Scientist: The target is a glutaredoxin domain-containing protein from Actinomycetota.

Target sequence: MSEVIFYGADWCSDCRRSKAQLNELGVKYELRDVEKEPEFAIQSELVAGRKNIPVILFEDGKFLVEPSNIQLADALRERGLIA

Starting antibody Fv: VH: DVQLQESGPSLVKPSQTLSLTCSVTGDSVNDDAWSWIRKFPGNRLEYMGYVYGSDYTFYNPSLKSRISITRDTSKNQYYLDLNSVTTEDTATYYCANKIKTYWGQGTLVTVSA VL: DIVLTQSPATLSVTPGNSVSLSCRASQSVQGFIHWYQQKSHESPRLLIKYVSQRVSGIPSRFRGRGRGTRFRLSINSVETEDFGMYFCQQADGPLTTFGGGTKLEIK

Backbone model:
Amino acid sequence: MSEVIFYGADWCSDCRRSKAQLNELGVKYELRDVEKEPEFAIQSELVAGRKNIPVILFEDGKFLVEPSNIQLADALRERGLIA
Amino acid sequence: DVQLQESGPSLVKPSQTLSLTCSVTGDSVNDDAWSWIRKFPGNRLEYMGYVYGSDYTFYNPSLKSRISITRDTSKNQYYLDLNSVTTEDTATYYCANKIKTYWGQGTLVTVSA
Amino acid sequence: DIVLTQSPATLSVTPGNSVSLSCRASQSVQGFIHWYQQKSHESPRLLIKYVSQRVSGIPSRFRGRGRGTRFRLSINSVETEDFGMYFCQQADGPLTTFGGGTKLEIK
Repeated sequence: MSEVIFYGADWCSDCRRSKAQLNELGVKYELRDVEKEPEFAIQSELVAGRKNIPVILFEDGKFLVEPSNIQLADALRERGLIA
Repeated sequence: DVQLQESGPSLVKPSQTLSLTCSVTGDSVNDDAWSWIRKFPGNRLEYMGYVYGSDYTFYNPSLKSRISITRDTSKNQYYLDLNSVTTEDTATYYCANKIKTYWGQGTLVTVSA
Repeated sequence: DIVLTQSPATLSVTPGNSVSLSCRASQSVQGFIHWYQQKSHESPRLLIKYVSQRVSGIPSRFRGRGRGTRFRLSINSVETEDFGMYFCQQADGPLTTFGGGTKLEIK
């Protein structure tokens, strides 16, 4: 199972940006498309308390909503997922 | 402020259909996922299923040949129908929304001849 | 199905002391562990979502932690209002399951 879960949709530019960052940093993640699977839309809103995407959920239960690249990198480093 | 209230019979005979209503105020049955959960004697909880969006439903596989969850947006209600009940279906039944996590007070349904 | 095993089944504690309740999953649940409290004659109340996120209005003495298959709910300085049943729930998919519960009782 992945240590990072990514809730998003193809039309979402913030989703594309944060996925690109994860890919560039070599971080594995499980993509959960909220448009294709109603359960993932439910999960994303339950995690974040709002409908905004992307929602990035870590194994410890912490999450980010629409993070900047700096915020995402900091969260990854804090968890030892990048150097 | 969201409130959910279960209503329906407290006694159902074996082989009949158990039918319950959840009346919702403070939210629309179109805006969340609306679920049924039951608690058996001995405190075991079982998730039964939910309805979401336009017509999406999910049912617990252990129940899926017997369960139906539907809604009536004009009354802002949603319903549980559980077919072919046995005494093992005796439980307290709760309605709940899945995202906002509000629960009803629960209604005890006894299945007995 | 993902099986959740809660231990102990019953935990007796004097108010003011701290406790830790265990929930073990039969497979990894990716942080989709929630904790509920249910007092006598009441509906379940969500305390903690996603391992560690306290729901608004829940006292800070309730804390969740864990990873993978092992999760715990801690209650620091138990108060008399905390006695009742505690359930863990996993929701790593459309089918959610509950643990068997831990009864927290006085003394």

Colleague: Every structure and binding outcome here comes from computation rather than experiment.

Scientist: Numbering each chain sequentially, heavy-chain Thr101 in CDR-H3 just grazes the target's Leu46. Is Thr101Leu a neutral change?

Colleague: No, it's predicted to be detrimental. The leucine does rest against Leu46, but heavy-chain Asp32 ends up near the target's Glu45, and light-chain Phe32 leaves the target's Ile5 for Val47. Repulsion between the two acids may outweigh the added contact.

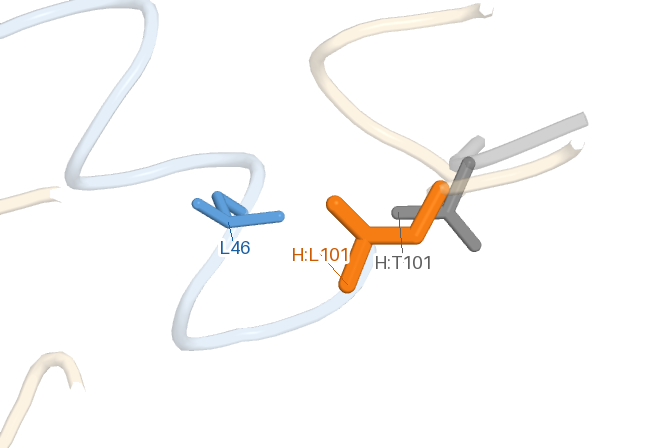
Heavy-chain Thr101Leu beside Leu46, with the old side chain in gray, the new one in orange and target residues in blue. Only one of the repeated predictions is pictured each time, with dashes for its possible hydrogen bonds; only those that persist from model to model count as bonds in the text.

Scientist: Heavy-chain Tyr52, in CDR-H2, lies against the target's Pro38 and Ile42. Which way does Tyr52Met move binding?

Colleague: Sharply downward, in the prediction. The mutant has no reliable docked structure, so I can't describe new contacts. A flexible methionine may be a poor substitute for a flat ring against that helix.

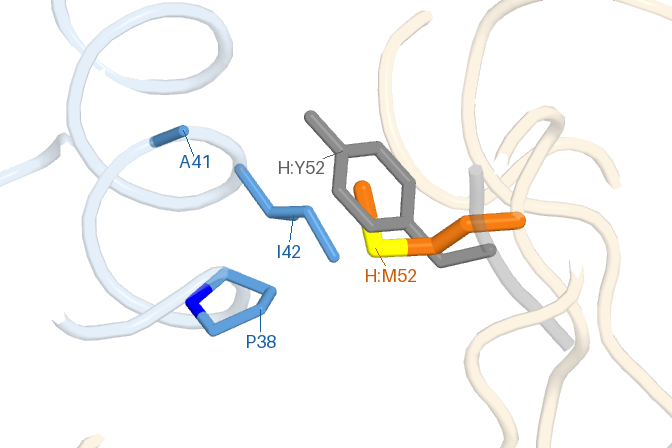
Heavy-chain Tyr52Met with the target's Pro38, Ala41 and Ile42.

Scientist: Heavy-chain Ile99, in CDR-H3, touches the target's Ile42 and Glu45. What would you expect from Ile99Thr?

Colleague: Expect much weaker binding, with no trustworthy placement on the target. Threonine keeps the branched shape but is smaller and polar, so it probably covers the hydrophobic Ile42 less well.

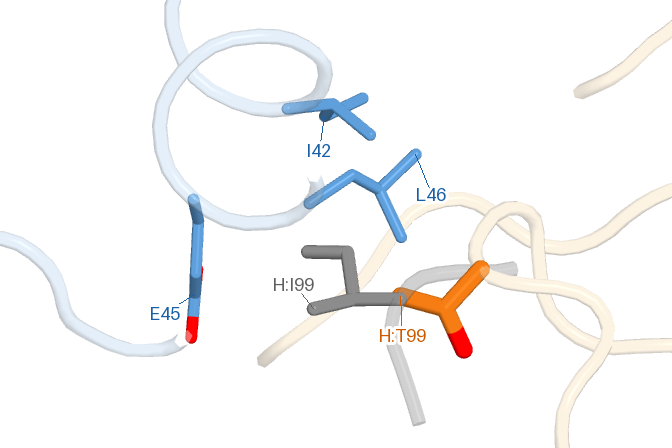
Heavy-chain Ile99Thr with the target's Ile42, Glu45 and Leu46.

Scientist: Light-chain Tyr50, in CDR-L2, sits on the target's Leu46 and Val47. Tyr50Ser: good idea or bad?

Colleague: Good idea, as predicted affinity rises. Serine only skims the target's Val47, Asp60 and Gly61, while light-chain Phe32 shifts from the target's Ile5 to Tyr7 and Val47. Removing one ring may give the other room to settle. This mutant becomes the current lead.

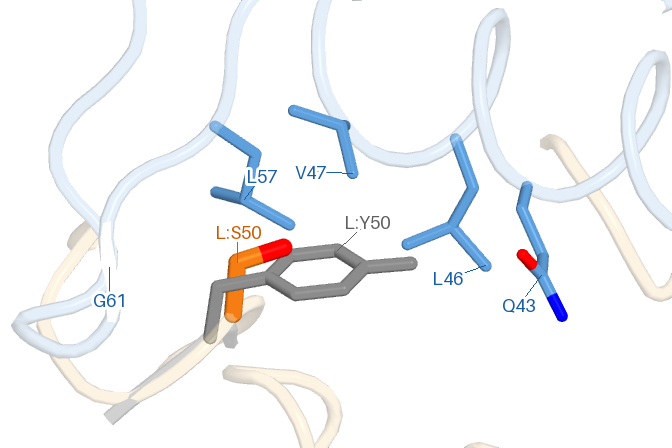
Light-chain Tyr50Ser with the target's Leu46, Val47, Leu57 and Gly61.

Scientist: That light-chain Ser50 makes only glancing contacts. After Ser50Trp, does binding go down?

Colleague: Yes, the modelled binding goes down. Tryptophan reaches the target's Leu46, Val47 and Leu57, but light-chain Phe32 loses Val47 and light-chain Val51 loses Asp60. The bulky ring seems to gain its contacts at its neighbours' expense.

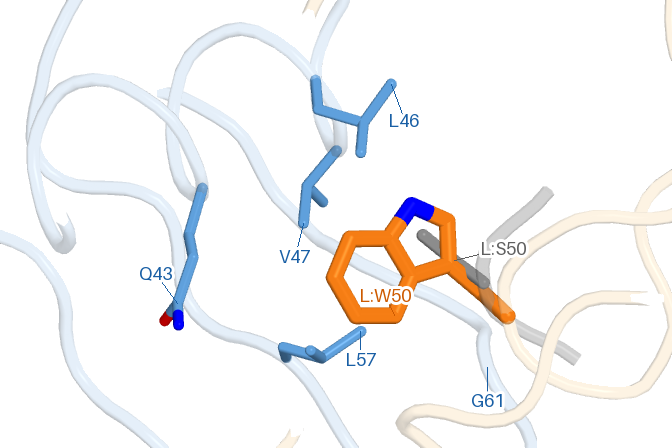
Light-chain Ser50Trp with the target's Leu46, Val47 and Leu57.

Scientist: In the current lead, light-chain Ser28 of CDR-L1 touches the target's Met1. Is Ser28Phe neutral?

Colleague: Yes, it's predicted to be about neutral. Phenylalanine meets the same methionine and nothing more. A chain terminus is often mobile and may offer a ring little to grip. Ser28 stays.

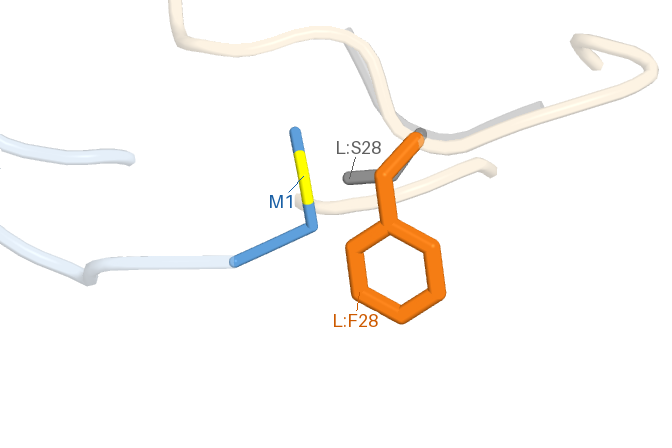
Light-chain Ser28Phe beside the target's Met1.

Scientist: Heavy-chain Tyr52 contacts the target's Pro38 and Ile42, and heavy-chain Tyr56 also leans on Pro38. What direction does binding take with Tyr52Phe/Tyr56Phe?

Colleague: Steeply downward, as computed, and the complex can't be modelled with confidence. Both rings remain and only their hydroxyls go, so the earlier ring contacts don't explain it. Neither swap can be blamed individually from this mutant.

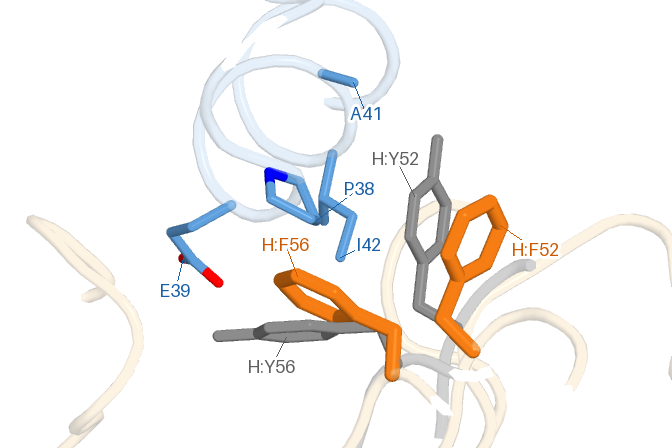
Heavy-chain Tyr52Phe/Tyr56Phe laid onto the earlier design's pose, with the target's Pro38, Glu39 and Ile42.

Scientist: Light-chain Ser52, in CDR-L2, hydrogen-bonds to the backbone of the target's Asp60. What should I expect from Ser52Asp?

Colleague: Expect weaker binding. Aspartate forms a salt bridge with the target's Lys62, and heavy-chain Asp31 gains one with Lys51. But the backbone hydrogen bond goes, as does the bridge from light-chain Asp92 to the target's Arg32. The new charge pairs apparently don't repay those losses.

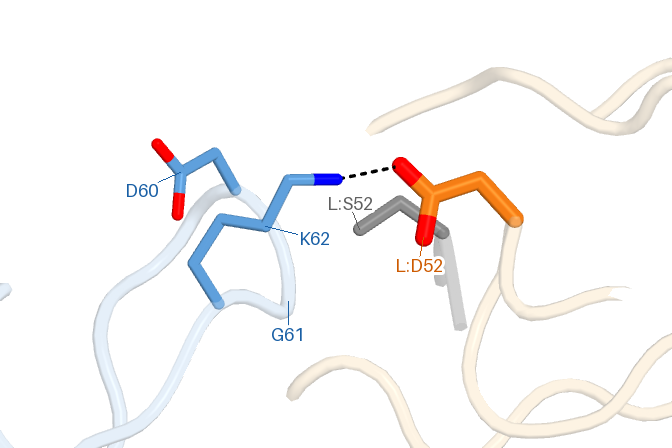
Light-chain Ser52Asp with the target's Asp60, Gly61 and Lys62.

Scientist: Back to heavy-chain Tyr52, on the target's Pro38 and Ile42. Is Tyr52Asn a good idea or a bad one?

Colleague: Bad idea: predicted binding drops steeply, and no dependable pose emerges. A short, polar amide probably can't cover those two nonpolar side chains as a ring does.

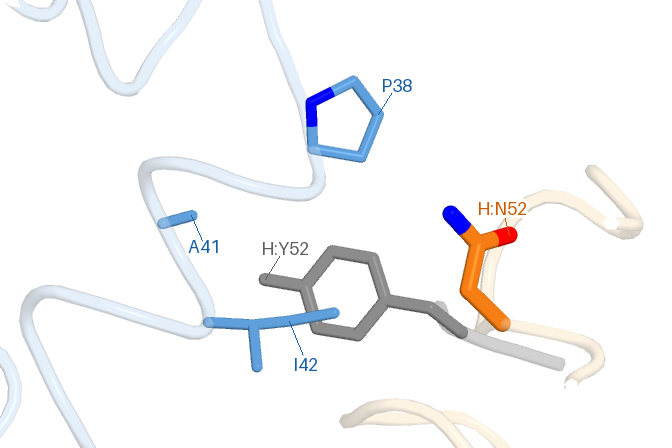
Heavy-chain Tyr52Asn laid onto the earlier design's pose, with the target's Pro38, Ala41 and Ile42.

Scientist: Light-chain Gln30, in CDR-L1, touches the target's Met1 and Ile5. Does binding fall after Gln30Phe?

Colleague: No, it's predicted to go up instead. The ring lies across the target's Glu3, Val4, Ile5, Leu57, Phe58 and Glu59, and light-chain Gly68 gains a backbone hydrogen bond to Glu59. Phenylalanine likely suits this partly hydrophobic strand surface better than a polar amide does. This is now the current lead.

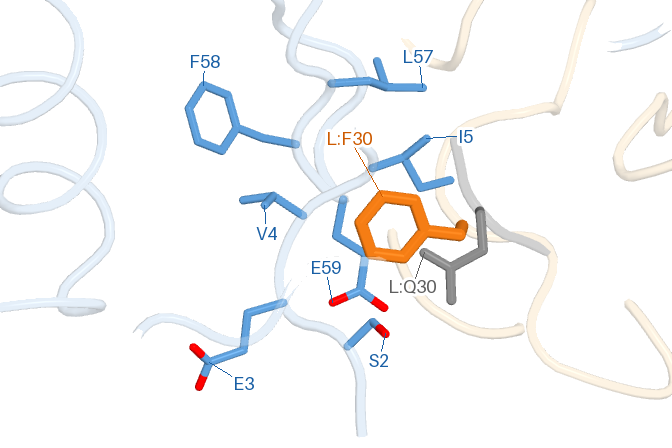
Light-chain Gln30Phe with the target's Glu3, Val4, Ile5, Leu57, Phe58 and Glu59.

Scientist: Next door, light-chain Gly31 just brushes the target's Glu59. Is Gly31Ala a neutral swap?

Colleague: No, it's computed to be beneficial. The added methyl nestles against the target's Leu57 and Glu59, while light-chain Phe32 trades the target's Tyr7 and Val47 for Arg32. Alanine may fill a small gap and also steady the loop. It joins the current lead.

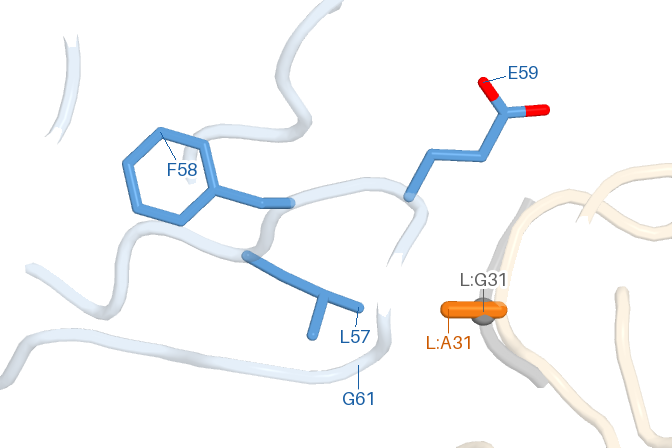
Light-chain Gly31Ala with the target's Leu57, Phe58 and Glu59.

Scientist: Light-chain Phe30 spans the target's Glu3 to Ile5 and Leu57 to Glu59. Which direction does Phe30Val take binding?

Colleague: Downward, by a large predicted margin. Valine keeps only Ile5 and Glu59. Light-chain Ala31 also loses Glu59, and light-chain Phe32 slips off the target's Ile5 and Arg32. A short, branched side chain seems both to miss much of the patch and to disturb the loop.

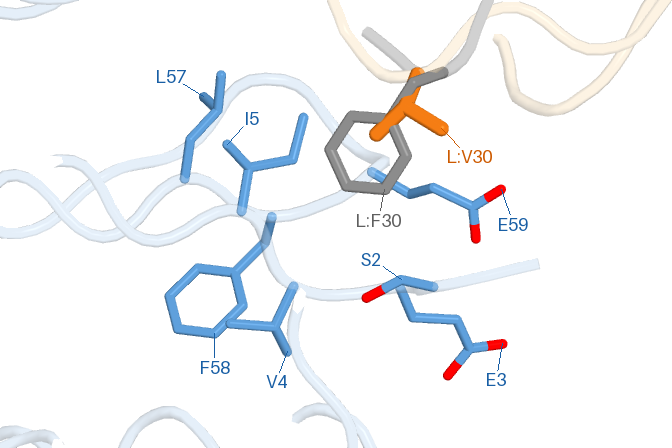
Light-chain Phe30Val with the target's Glu3, Ile5, Leu57 and Glu59.

Scientist: Heavy-chain Tyr52 still rests on the target's Pro38 and Ile42. What would you expect from Tyr52Phe alone?

Colleague: Expect roughly unchanged binding. Phenylalanine keeps both contacts, suggesting the ring matters more than the hydroxyl. That casts suspicion on Tyr56Phe, or the combination, in the earlier double mutant, though the lead has changed since then. Tyrosine stays.

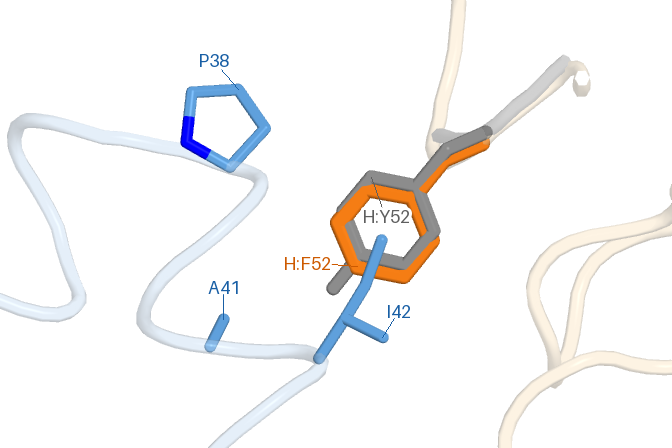
Heavy-chain Tyr52Phe with the target's Pro38, Ala41 and Ile42.

Scientist: Light-chain Phe32 now contacts the target's Ile5, Arg32 and Leu57, while light-chain Ser50 skims Val47, Asp60 and Gly61. Phe32His/Ser50Tyr: good idea or bad?

Colleague: Good idea, since modelled affinity rises, and both swaps enter the current lead. Histidine hydrogen-bonds to the target's Tyr7 and Arg32, and the restored tyrosine covers Leu46, Val47 and Leu57. Perhaps the smaller, polar histidine leaves room for a ring at position 50 that phenylalanine didn't. The swaps come together, so neither gets sole credit.

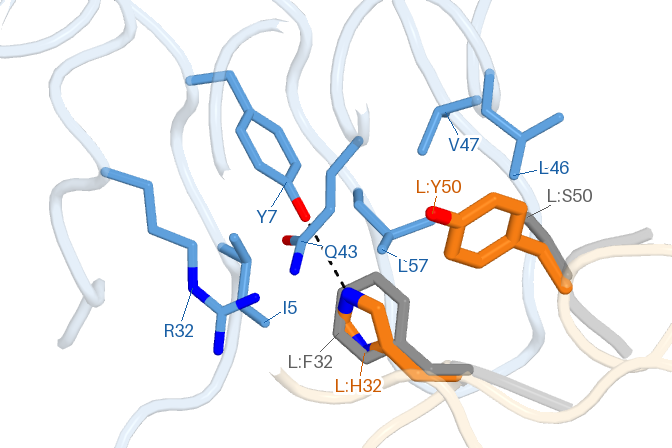
Light-chain Phe32His/Ser50Tyr with the target's Tyr7, Arg32, Leu46, Val47 and Leu57.

Scientist: Light-chain Phe30 still bridges the target's strands around Ile5 and Leu57. After Phe30Gly, does binding go down?

Colleague: Yes, it's predicted to go down. Glycine hardly reaches the target's Met1 and Glu59. Two hydrogen bonds also vanish, from light-chain His32 to the target's Tyr7 and from light-chain Gly68 to Glu59. The ring probably helps position its neighbours as well as covering the patch.

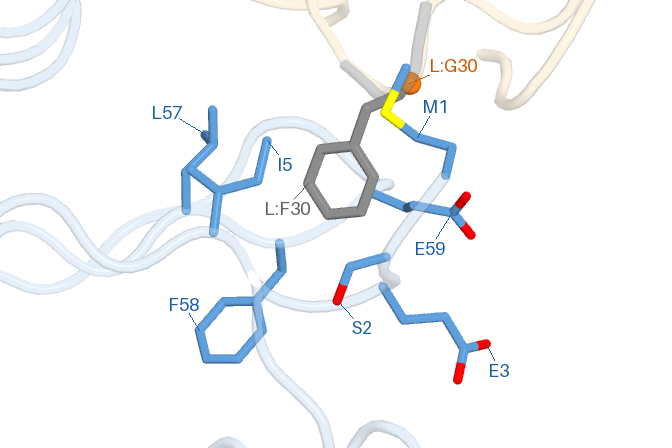
Light-chain Phe30Gly with the target's Met1, Ile5, Leu57 and Glu59.

Scientist: Starting from that same light-chain Phe30 lying across the strands, is Phe30Leu neutral?

Colleague: No, the prediction is detrimental. Leucine touches only the target's Met1 and Ile5, missing Leu57 through Glu59. Being hydrophobic seems insufficient here, and the ring's flat shape probably matters. Size alone doesn't explain the series, since valine costs more than glycine, albeit against a different lead.

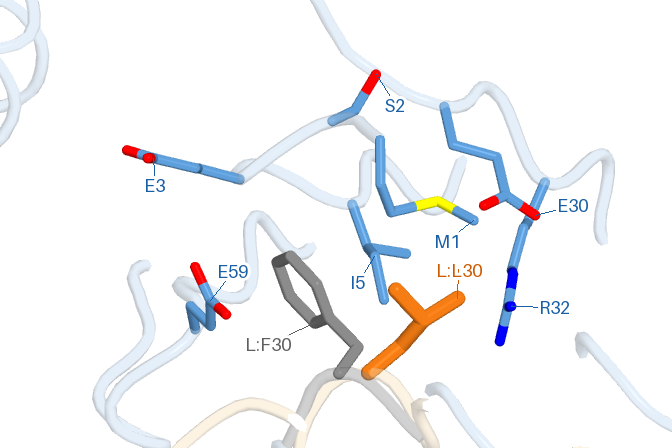
Light-chain Phe30Leu with the target's Met1, Glu3, Ile5 and Glu59.

Scientist: With heavy-chain Tyr52 against the target's Pro38 and Ile42, which way does Tyr52Gln send binding?

Colleague: Downward, in the model. Glutamine keeps both contacts, but heavy-chain Asp32 comes close to the like-charged Glu45 of the target. That repulsion may contribute, and an amide likely offers a poorer packing surface than a ring.

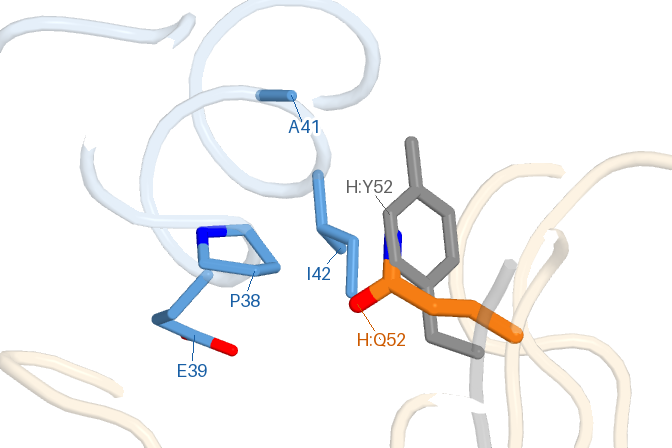
Heavy-chain Tyr52Gln with the target's Pro38, Glu39 and Ile42.

Scientist: So which design is best overall?

Colleague: The one carrying light-chain Gln30Phe/Gly31Ala/Phe32His, with light-chain position 50 back at tyrosine and the heavy chain unchanged. It's predicted to bind far better than the start, with a confidently modelled interface.

Final design: VH: DVQLQESGPSLVKPSQTLSLTCSVTGDSVNDDAWSWIRKFPGNRLEYMGYVYGSDYTFYNPSLKSRISITRDTSKNQYYLDLNSVTTEDTATYYCANKIKTYWGQGTLVTVSA VL: DIVLTQSPATLSVTPGNSVSLSCRASQSVFAHIHWYQQKSHESPRLLIKYVSQRVSGIPSRFRGRGRGTRFRLSINSVETEDFGMYFCQQADGPLTTFGGGTKLEIK

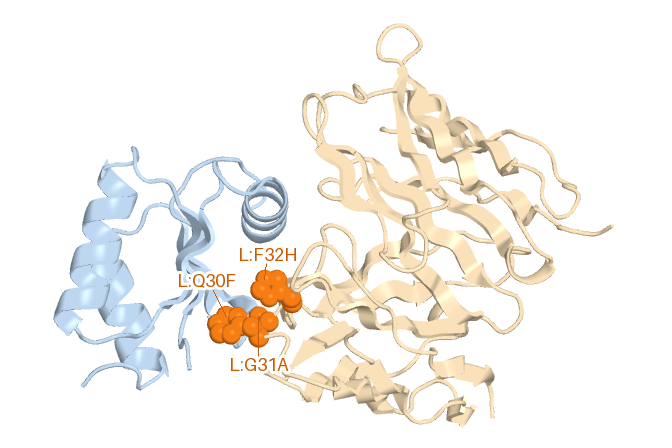
The whole final complex, with the target in pale blue, the binder in pale orange and side chains that differ from the start as orange spheres.

Scientist: What does this target want from a binder?

Colleague: On the helix bearing Pro38 and Ile42, the predictions favor an aromatic ring at heavy-chain 52, either tyrosine or phenylalanine, and isoleucine over threonine at heavy-chain 99. Heavy-chain Tyr56 is safest left alone.

On the strands around the target's Ile5 and Leu57, they favor phenylalanine at light-chain 30 and alanine at 31. Light-chain His32 supplies hydrogen bonds to the target's Tyr7 and Arg32, paired with light-chain Tyr50 over Leu46 and Val47. Keep light-chain Ser52 bonded to the target's Asp60 backbone, and preserve the salt bridge from light-chain Asp92 to Arg32.

They disfavor nonaromatic replacements at heavy-chain 52 and light-chain 30, a large ring at light-chain 50 alongside Phe32, and swaps that bring heavy-chain Asp32 near the target's Glu45. An added contact or salt bridge is no predicted gain in itself, so check what the neighbouring residues lose.